The binder covers a largely hydrophobic surface of phosphoribosylaminoimidazolesuccinocarboxamide synthase from Lactobacillales, formed by several helices and the strands and loops beside them. It is a 68-residue minibinder that meets this surface mainly with its first two helices, helped by the start of a third. All structures and outcomes here are computed, and no binding has been measured.

Target: MTIIPLEVVLRNVTAGSFSKRFGVEEGLDLETPIVEFYYKNDELDDPFINDEHVKFLNIANDEQIAYIKEETRRINELLKDWFAQIGLRLIDFKLEFGFDKDGKIILADEFSPDNCRLWDAEGHHMDKDVFRRDLGSLTDVYKVVLEKLQGLK

Starting binder: SEEEERLRYGVMVVLEILDNPKYDWPIIKIKVGFLIPKEEFQAIIEYARRNFSERDYRRVKEILEALQ

This is the structural model for those sequences.
């Protein structure tokens, strides 16, 4: 697999660099999730780029860009719905894509669940360690999550 | 015991995620990686080996090893 030098960020809620960049308060729901691209280049400190920059830099063509955005939005809907079922608000996340041996775009195996930002109902920032501690013992966490996954209340 | 109860539910969580027909491999990796501390991986794999079907054990082992 050849990694595409593109960091793909999807934002459901204003936060982090988005809020700082545009001077908007954190926590505002985005009616339509925003997909952003960053050029993965350590020397340039991964600058923000748009679709036309992506094409100019020969990172991806129009069809490939459209596929990446569509796949990112599909992933968002599945994760957003699931996190909501366990009481968490999916704020944003980032993905990386690559080309397989046949030239098809696939999600890179390097994807980490640590690339998500989550908040609880009160707006407290959650990561997997905080989430697990806040629900009490790990046994209780597993039981609660299992009940939610099975549709039990 | 408390440990056995924890590990049983841990295995069941992983299998429930694996059994959802809407989730492809990347989604499964994200969900499992968020929920299951990596310190638990080997204990959950071993508990599944001892107490679940061969098929379920192999499925649990595959996802947890992919996350290591």
């Amino acid at each position: 697999m050849t990694i595409i030098p593109l960091e793909v960020v999807l934002r459901n809620v204003t936060a982090g660099s988005f809020s700082k960049r545009f001077g908007v308060e954190e926590g505002l729901d985005l009616e339509t999730p925003i997909v952003e691209f960053y050029y993965k280049n350590d020397e340039l400190d991964d600058p923000f780029i748009n679709d036309e920059h992506v094409k100019f830099l020969n990172i991806a063509n129009d069809e490939q860009i459209a596929y990446i955005k569509e796949e990112t939005r599909r992933i968002n809907e599945l994760l957003k719905d699931w996190f909501a079922q366990i009481g968490l608000r999916l704020i944003d996340f980032k993905l990386e894509f690559g080309f397989d041996k046949d030239g098809k775009i696939i999600l890179a195996d390097e994807f980490s669940p640590d690339n998500c930002r989550l908040w609880d109902a009160e707006g407290h920032h959650m990561d997997k360690d905080v989430f697990r501690r806040d629900l009490g013992s790990l046994t209780d966490v597993y039981k609660v999550v299992l009940e939610k996954l099975q549709g039990l209340k | 015991s408390e440990e056995e109860e924890r590990l049983r539910y841990g295995v069941m969580v992983v299998l429930e995620i694996l059994d959802n027909p809407k989730y492809d491999w990347p989604i499964i990796k994200i969900k499992v990686g968020f929920l299951i501390p990596k310190e638990e991986f080997q204990a959950i794999i071993e508990y599944a080996r001892r107490n679940f079907s061969e098929r379920d054990y192999r499925r649990v082992k595959e996802i947890l090893e992919a996350l290591q």

The binder's first helix lies along the target helix bearing Tyr142, Leu146 and Leu149. Its second passes the target's Leu78 and Trp82, sets Phe34 in a hydrophobic pocket, and offers backbone hydrogen bonds to the target's Arg132. Throughout, residues numbered up to 68 are the binder's, and those with higher numbers are the target's.

Round one is E16R, replacing a first-helix glutamate that rests against the target's Leu146, Leu149 and Gln150. The prediction suggests poorer binding than the starting design. Arginine hydrogen-bonds to the Leu149 backbone but leaves Leu146 and comes close to Lys153, where repulsion between positive charges probably costs more than the bond returns.

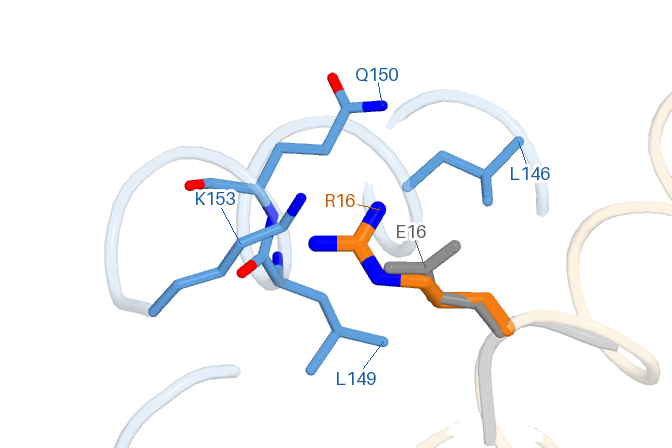
E16R beside the target's Leu146, Leu149, Gln150 and Lys153, with the old side chain gray, the new one orange and target residues blue. Throughout, dashed lines are the polar contacts of just the one model drawn; the discussion ignores those that don't recur across predictions.

Round two, F34Y, adds a hydroxyl to the ring enclosed by the target's Trp82, Phe83, Leu88, Leu118, Lys128 and Phe131. It has essentially no effect on predicted binding, and phenylalanine stays. Tyrosine keeps most of the pocket and hydrogen-bonds to the Met126 backbone, perhaps just repaying the cost of burying a polar group.

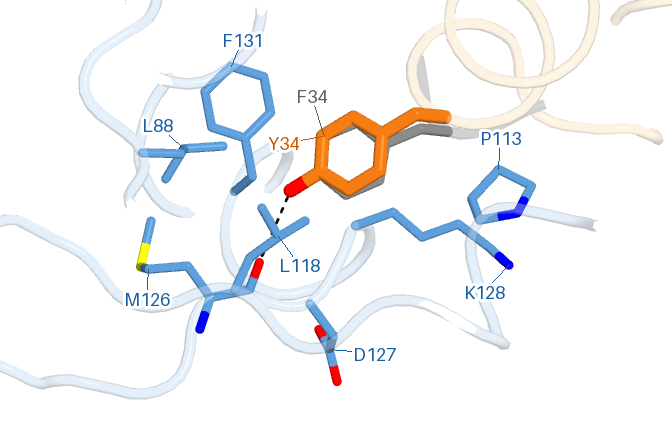
F34Y among the target's Leu88, Leu118, Met126, Lys128 and Phe131.

Round three makes K31L in the second helix, where lysine lies against the target's Trp82. Compared with the starting design, it is predicted to enhance affinity greatly, and it becomes the best design so far. Leucine touches the same tryptophan, and the binder's Val13 gains contact with Val145. A nonpolar side chain presumably covers the indole well without bringing a charge into this greasy patch.

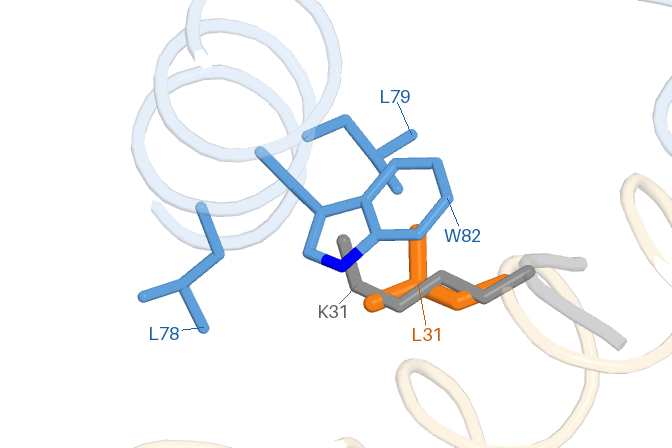
K31L with the target's Leu78, Leu79 and Trp82.

Round four combines G10N, I17S and E40F. In the first helix, Gly10 grazes the target's Tyr142 and Ile17 brushes Trp82 and Leu149; in the third, Glu40 touches Leu138 and hydrogen-bonds to Tyr142. Against the best design so far, modelled binding is much weaker. The binder shifts, with Asn10 meeting Ile86, Ser17 bonding to Trp82 and Phe40 resting on Gly136. Losing the Tyr142 hydrogen bond may contribute, but the three effects cannot be separated.

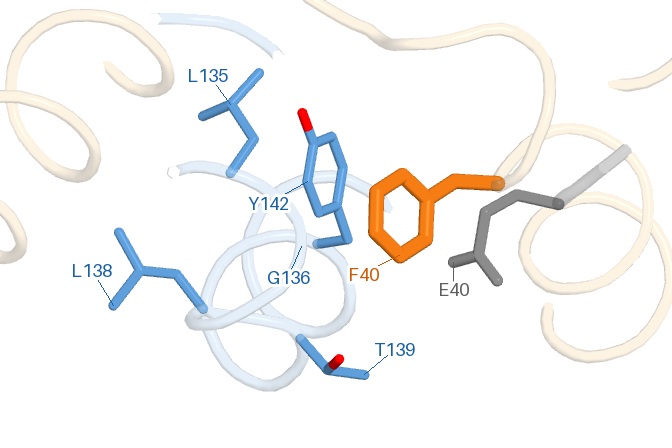
E40F near the target's Gly136, Leu138 and Tyr142.

Round five tries I17D at that lightly engaged isoleucine near the target's Trp82 and Leu149. The computed outcome is a greatly destabilized complex. Aspartate presses against both residues, and Glu40 loses its bond to Tyr142. A carboxylate between hydrophobic side chains likely sheds water without finding a partner.

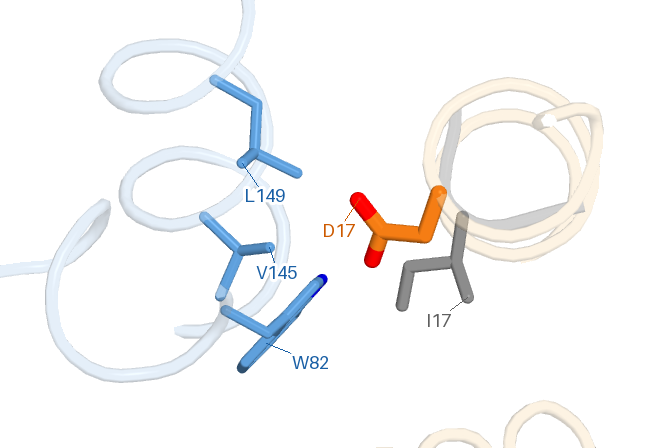
I17D with the target's Trp82, Val145 and Leu149.

Round six brings together L31V, F34L and P37A, altering the leucine on the target's Trp82, the pocket phenylalanine, and a loop proline touching Arg132, Leu138 and Tyr142. In the model, the set seems to diminish affinity sharply. Val31 leaves Trp82, Leu34 reaches only Phe83, Phe111 and Pro113, and Ala37 loses Arg132. All three side chains shrink, so an underfilled interface is a plausible shared cause.

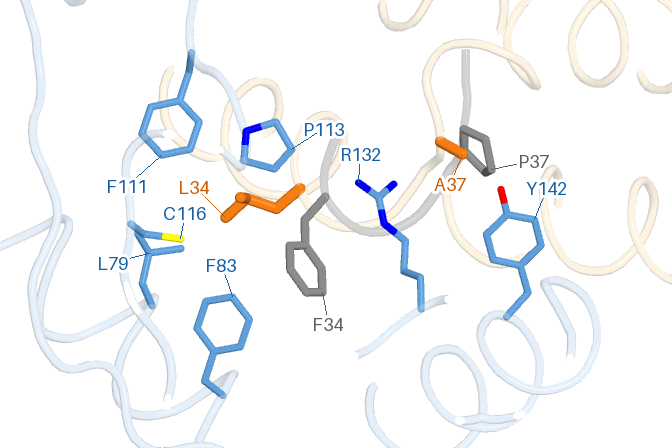
F34L and P37A with the target's Phe83, Phe111, Pro113, Arg132 and Tyr142.

Round seven, P37S, changes only that proline beside the target's Arg132, Leu138 and Tyr142. The calculation suggests better binding, and serine is carried forward with Leu31. It trades the proline's packing for a hydrogen bond to Arg132, while the binder's Leu35 and Glu40 settle against Tyr142. Either the new bond or a more accommodating loop could account for the gain.

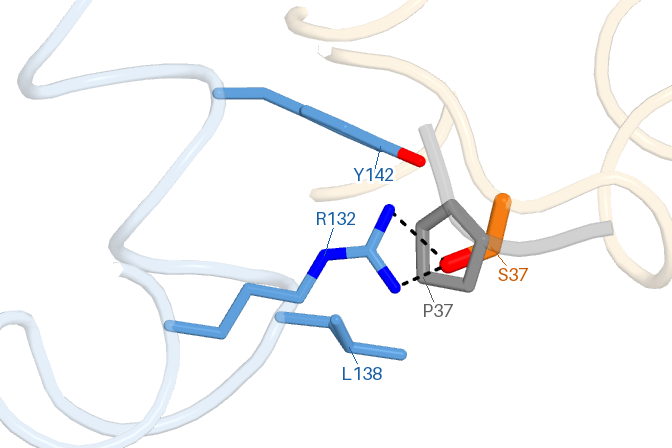
P37S with the target's Arg132, Leu138 and Tyr142.

Round eight joins R6T, M12V and I36Y. In the first helix, Arg6 touches the target's Thr139 and Tyr142 and Met12 touches Leu146, while Ile36 in the loop leans on Tyr142. Together the substitutions markedly weaken predicted binding. The replacements keep those partners and even add hydrogen bonds, Thr6 to Thr139 and Tyr36 through the backbone to Lys128. Neighbouring hydrophobic contacts slip, including Val13 with Val145, but no single cause stands out.

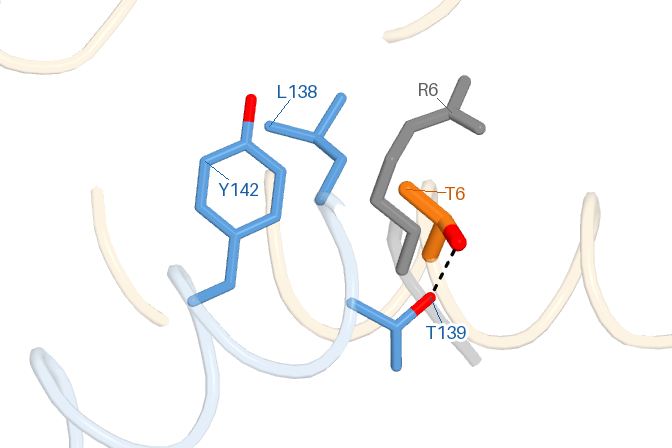
R6T with the target's Leu138, Thr139 and Tyr142.

Round nine makes I30M, where the second helix meets the target's Leu79, Leu107 and Phe111. Compared with the best design so far, it is predicted to preserve affinity, and it is not adopted. Methionine keeps Phe111 and reaches Ser112, Pro113 and Cys116 instead of the two leucines, apparently an even exchange.

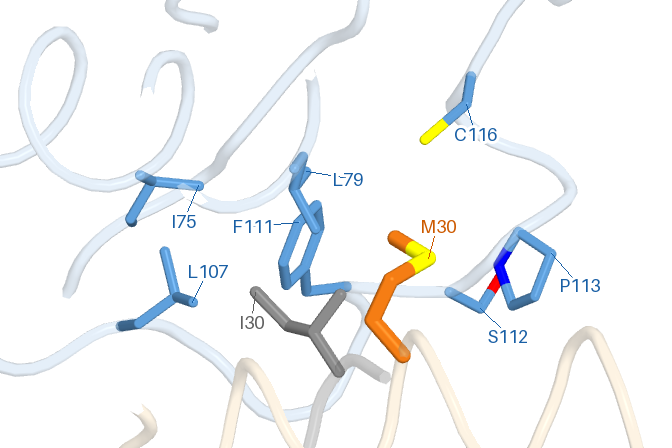
I30M with the target's Leu79, Leu107, Phe111, Ser112, Pro113 and Cys116.

Round ten combines L35F, I36L and I44M. All three original residues touch the target's Tyr142, and Leu35 also contacts Val145 and makes a backbone hydrogen bond to Arg132. Expected binding, set against the best design so far, is far weaker. Leu36 and Met44 stay on Tyr142, whereas Phe35 lies against Trp82 and Val145 and loses the Arg132 bond. That loss is suggestive, though this round cannot assign the blame.

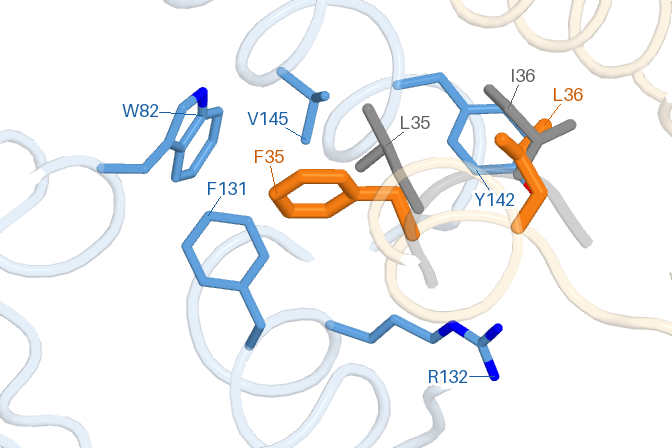
L35F and I36L with the target's Trp82, Arg132, Tyr142 and Val145.

Round eleven, Y9F, removes the hydroxyl from a first-helix tyrosine lying across the target's Tyr142, Lys143 and Leu146. The modelled result is a much less stable complex. Phenylalanine keeps all three partners, so the local contacts do not explain it. Farther away, Leu31 loses Leu79 and Leu35 loses Tyr142, which may reflect a slight reseating of the binder.

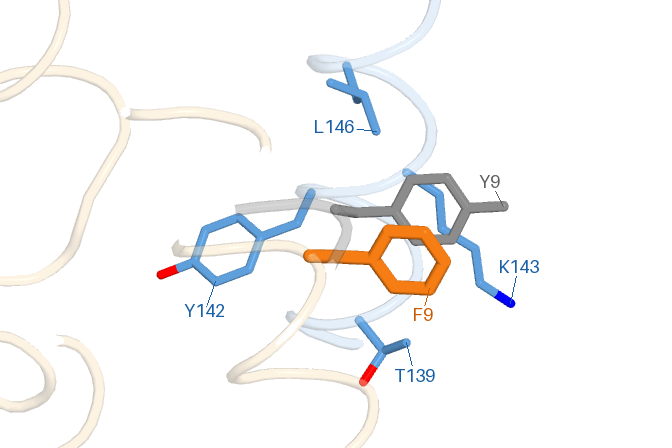
Y9F with the target's Tyr142, Lys143 and Leu146.

Round twelve is E40A, trimming the glutamate that both lies against and hydrogen-bonds to the target's Tyr142. This seems to cut computed affinity severely. Alanine hardly reaches the tyrosine, and Leu35 also loses touch with it. The glutamate probably supplies both the reach and the acceptor needed to hold this ring's hydroxyl.

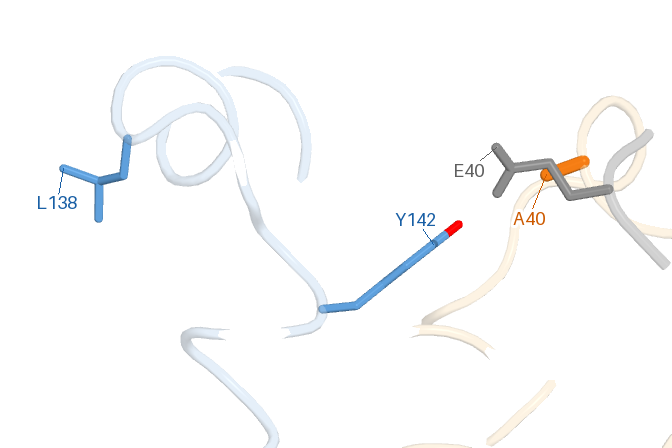
E40A with the target's Leu138 and Tyr142.

Round thirteen makes V13L, enlarging a first-helix valine nestled among the target's Tyr142, Val145 and Leu146. The prediction points to much poorer binding. Leucine retains Tyr142 and Val145 but loses Leu146, suggesting that this site has little room for an extra carbon.

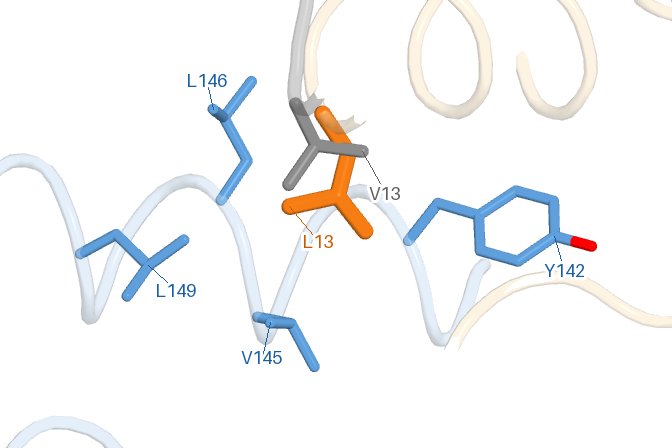
V13L with the target's Tyr142, Val145, Leu146 and Leu149.

Round fourteen combines V13I, G33S and S37P. It changes the same valine, a second-helix glycine with no steady contact, and the serine bonded to the target's Arg132. The trio weakens predicted binding substantially. Ile13 keeps the valine's partners and adds Leu149, Ser33 only skims Phe111, Pro113 and Lys128, and Pro37 resumes its earlier packing. Crowding at position 13 would fit the leucine result, but it is not isolated here.

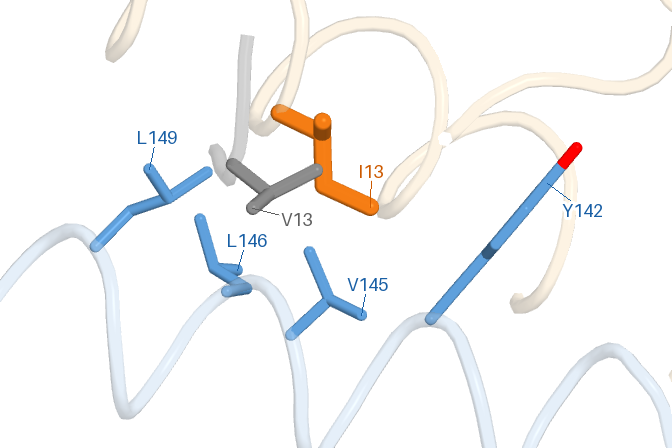
V13I with the target's Tyr142, Val145, Leu146 and Leu149.

Round fifteen tries I44L, at a third-helix isoleucine touching the target's Tyr142. It is expected to leave affinity about level with the best design so far, so isoleucine remains. Leucine makes only glancing contact with the tyrosine, which suggests that this position contributes little directly.

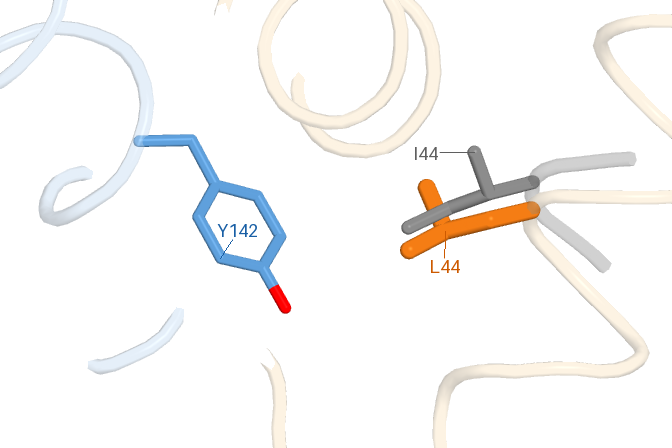
I44L beside the target's Tyr142.

Round sixteen combines I30M, G33S and S37P. Ile30 touches the target's Leu79, Leu107 and Phe111, Gly33 has no regular partner, and Ser37 bonds to Arg132. Against the best design so far, predicted binding is stronger, and all three are carried forward. Met30 extends to Pro113 and Cys116, Ser33 meets Pro113 and adds a backbone hydrogen bond to Arg132, and Pro37 again touches Arg132, Leu138 and Tyr142. I30M alone was neutral and the other two fared poorly alongside V13I, so the benefit appears to depend on the combination.

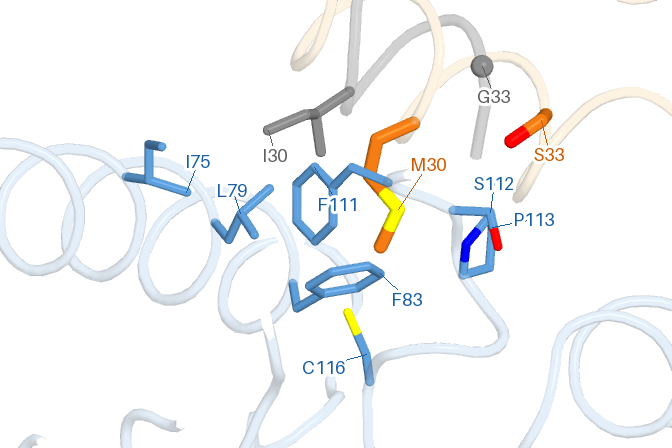
I30M and G33S with the target's Leu79, Phe111, Ser112, Pro113 and Cys116.

Round seventeen makes L35F by itself, replacing the leucine that touches the target's Val145 and bonds through its backbone to Arg132. The computed effect is a heavily destabilized complex. As in round ten, phenylalanine meets Trp82 and gives up the Arg132 bond, and here Phe34 loses Trp82 as well. The larger ring probably nudges the end of the second helix out of position.

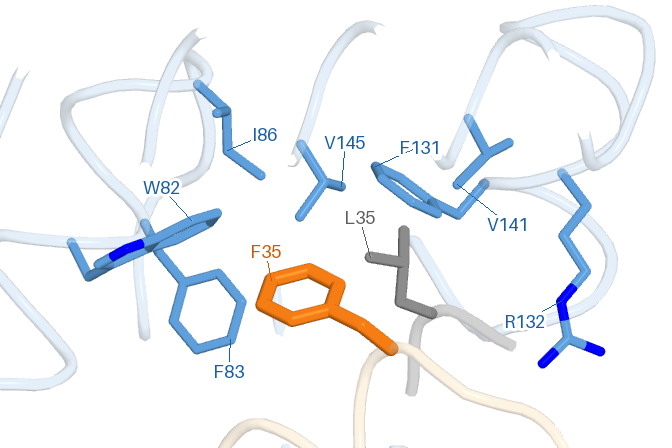
L35F with the target's Trp82, Phe131, Arg132 and Val145.

The best design overall is that of round sixteen, which carries I30M, K31L and G33S and has its original Pro37 back. Its interface is confidently modelled, and it is predicted to bind far better than the starting design.

Final binder: SEEEERLRYGVMVVLEILDNPKYDWPIIKMLVSFLIPKEEFQAIIEYARRNFSERDYRRVKEILEALQ

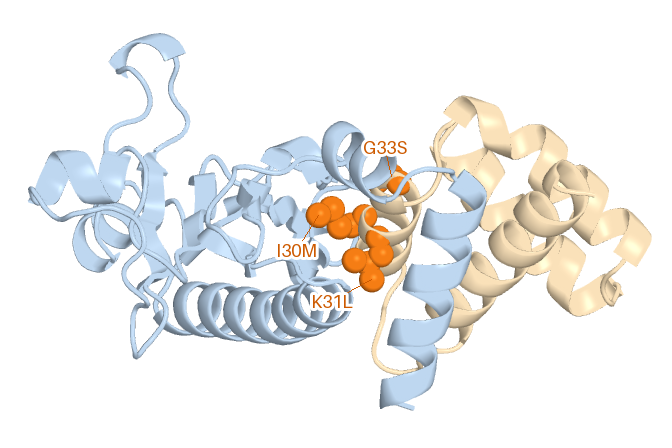
The whole final complex, with the target pale blue, the binder pale orange and side chains that differ from the start as orange spheres.

For this target, the predictions favor closely fitted hydrophobic side chains supported by a few hydrogen bonds. On the binder's second helix, that means leucine at 31 against the target's Trp82, phenylalanine or tyrosine at 34 in the pocket, and leucine at 35 with its backbone bonded to Arg132. Around the target's Tyr142, they favor tyrosine at 9, a compact valine at 13 and a hydrogen-bonding glutamate at 40. Position 37 depends on its neighbours: serine is preferred with Ile30 and Gly33, while proline serves well with Met30 and Ser33. Positions 30 and 44 tolerate similar hydrophobic residues.

The predictions argue against charge in the hydrophobic patch, whether lysine at 31 or aspartate at 17, and against arginine at 16 near the target's Lys153. They also disfavor extra bulk at 13 or 35, and stripping the polar group from 9 or 40.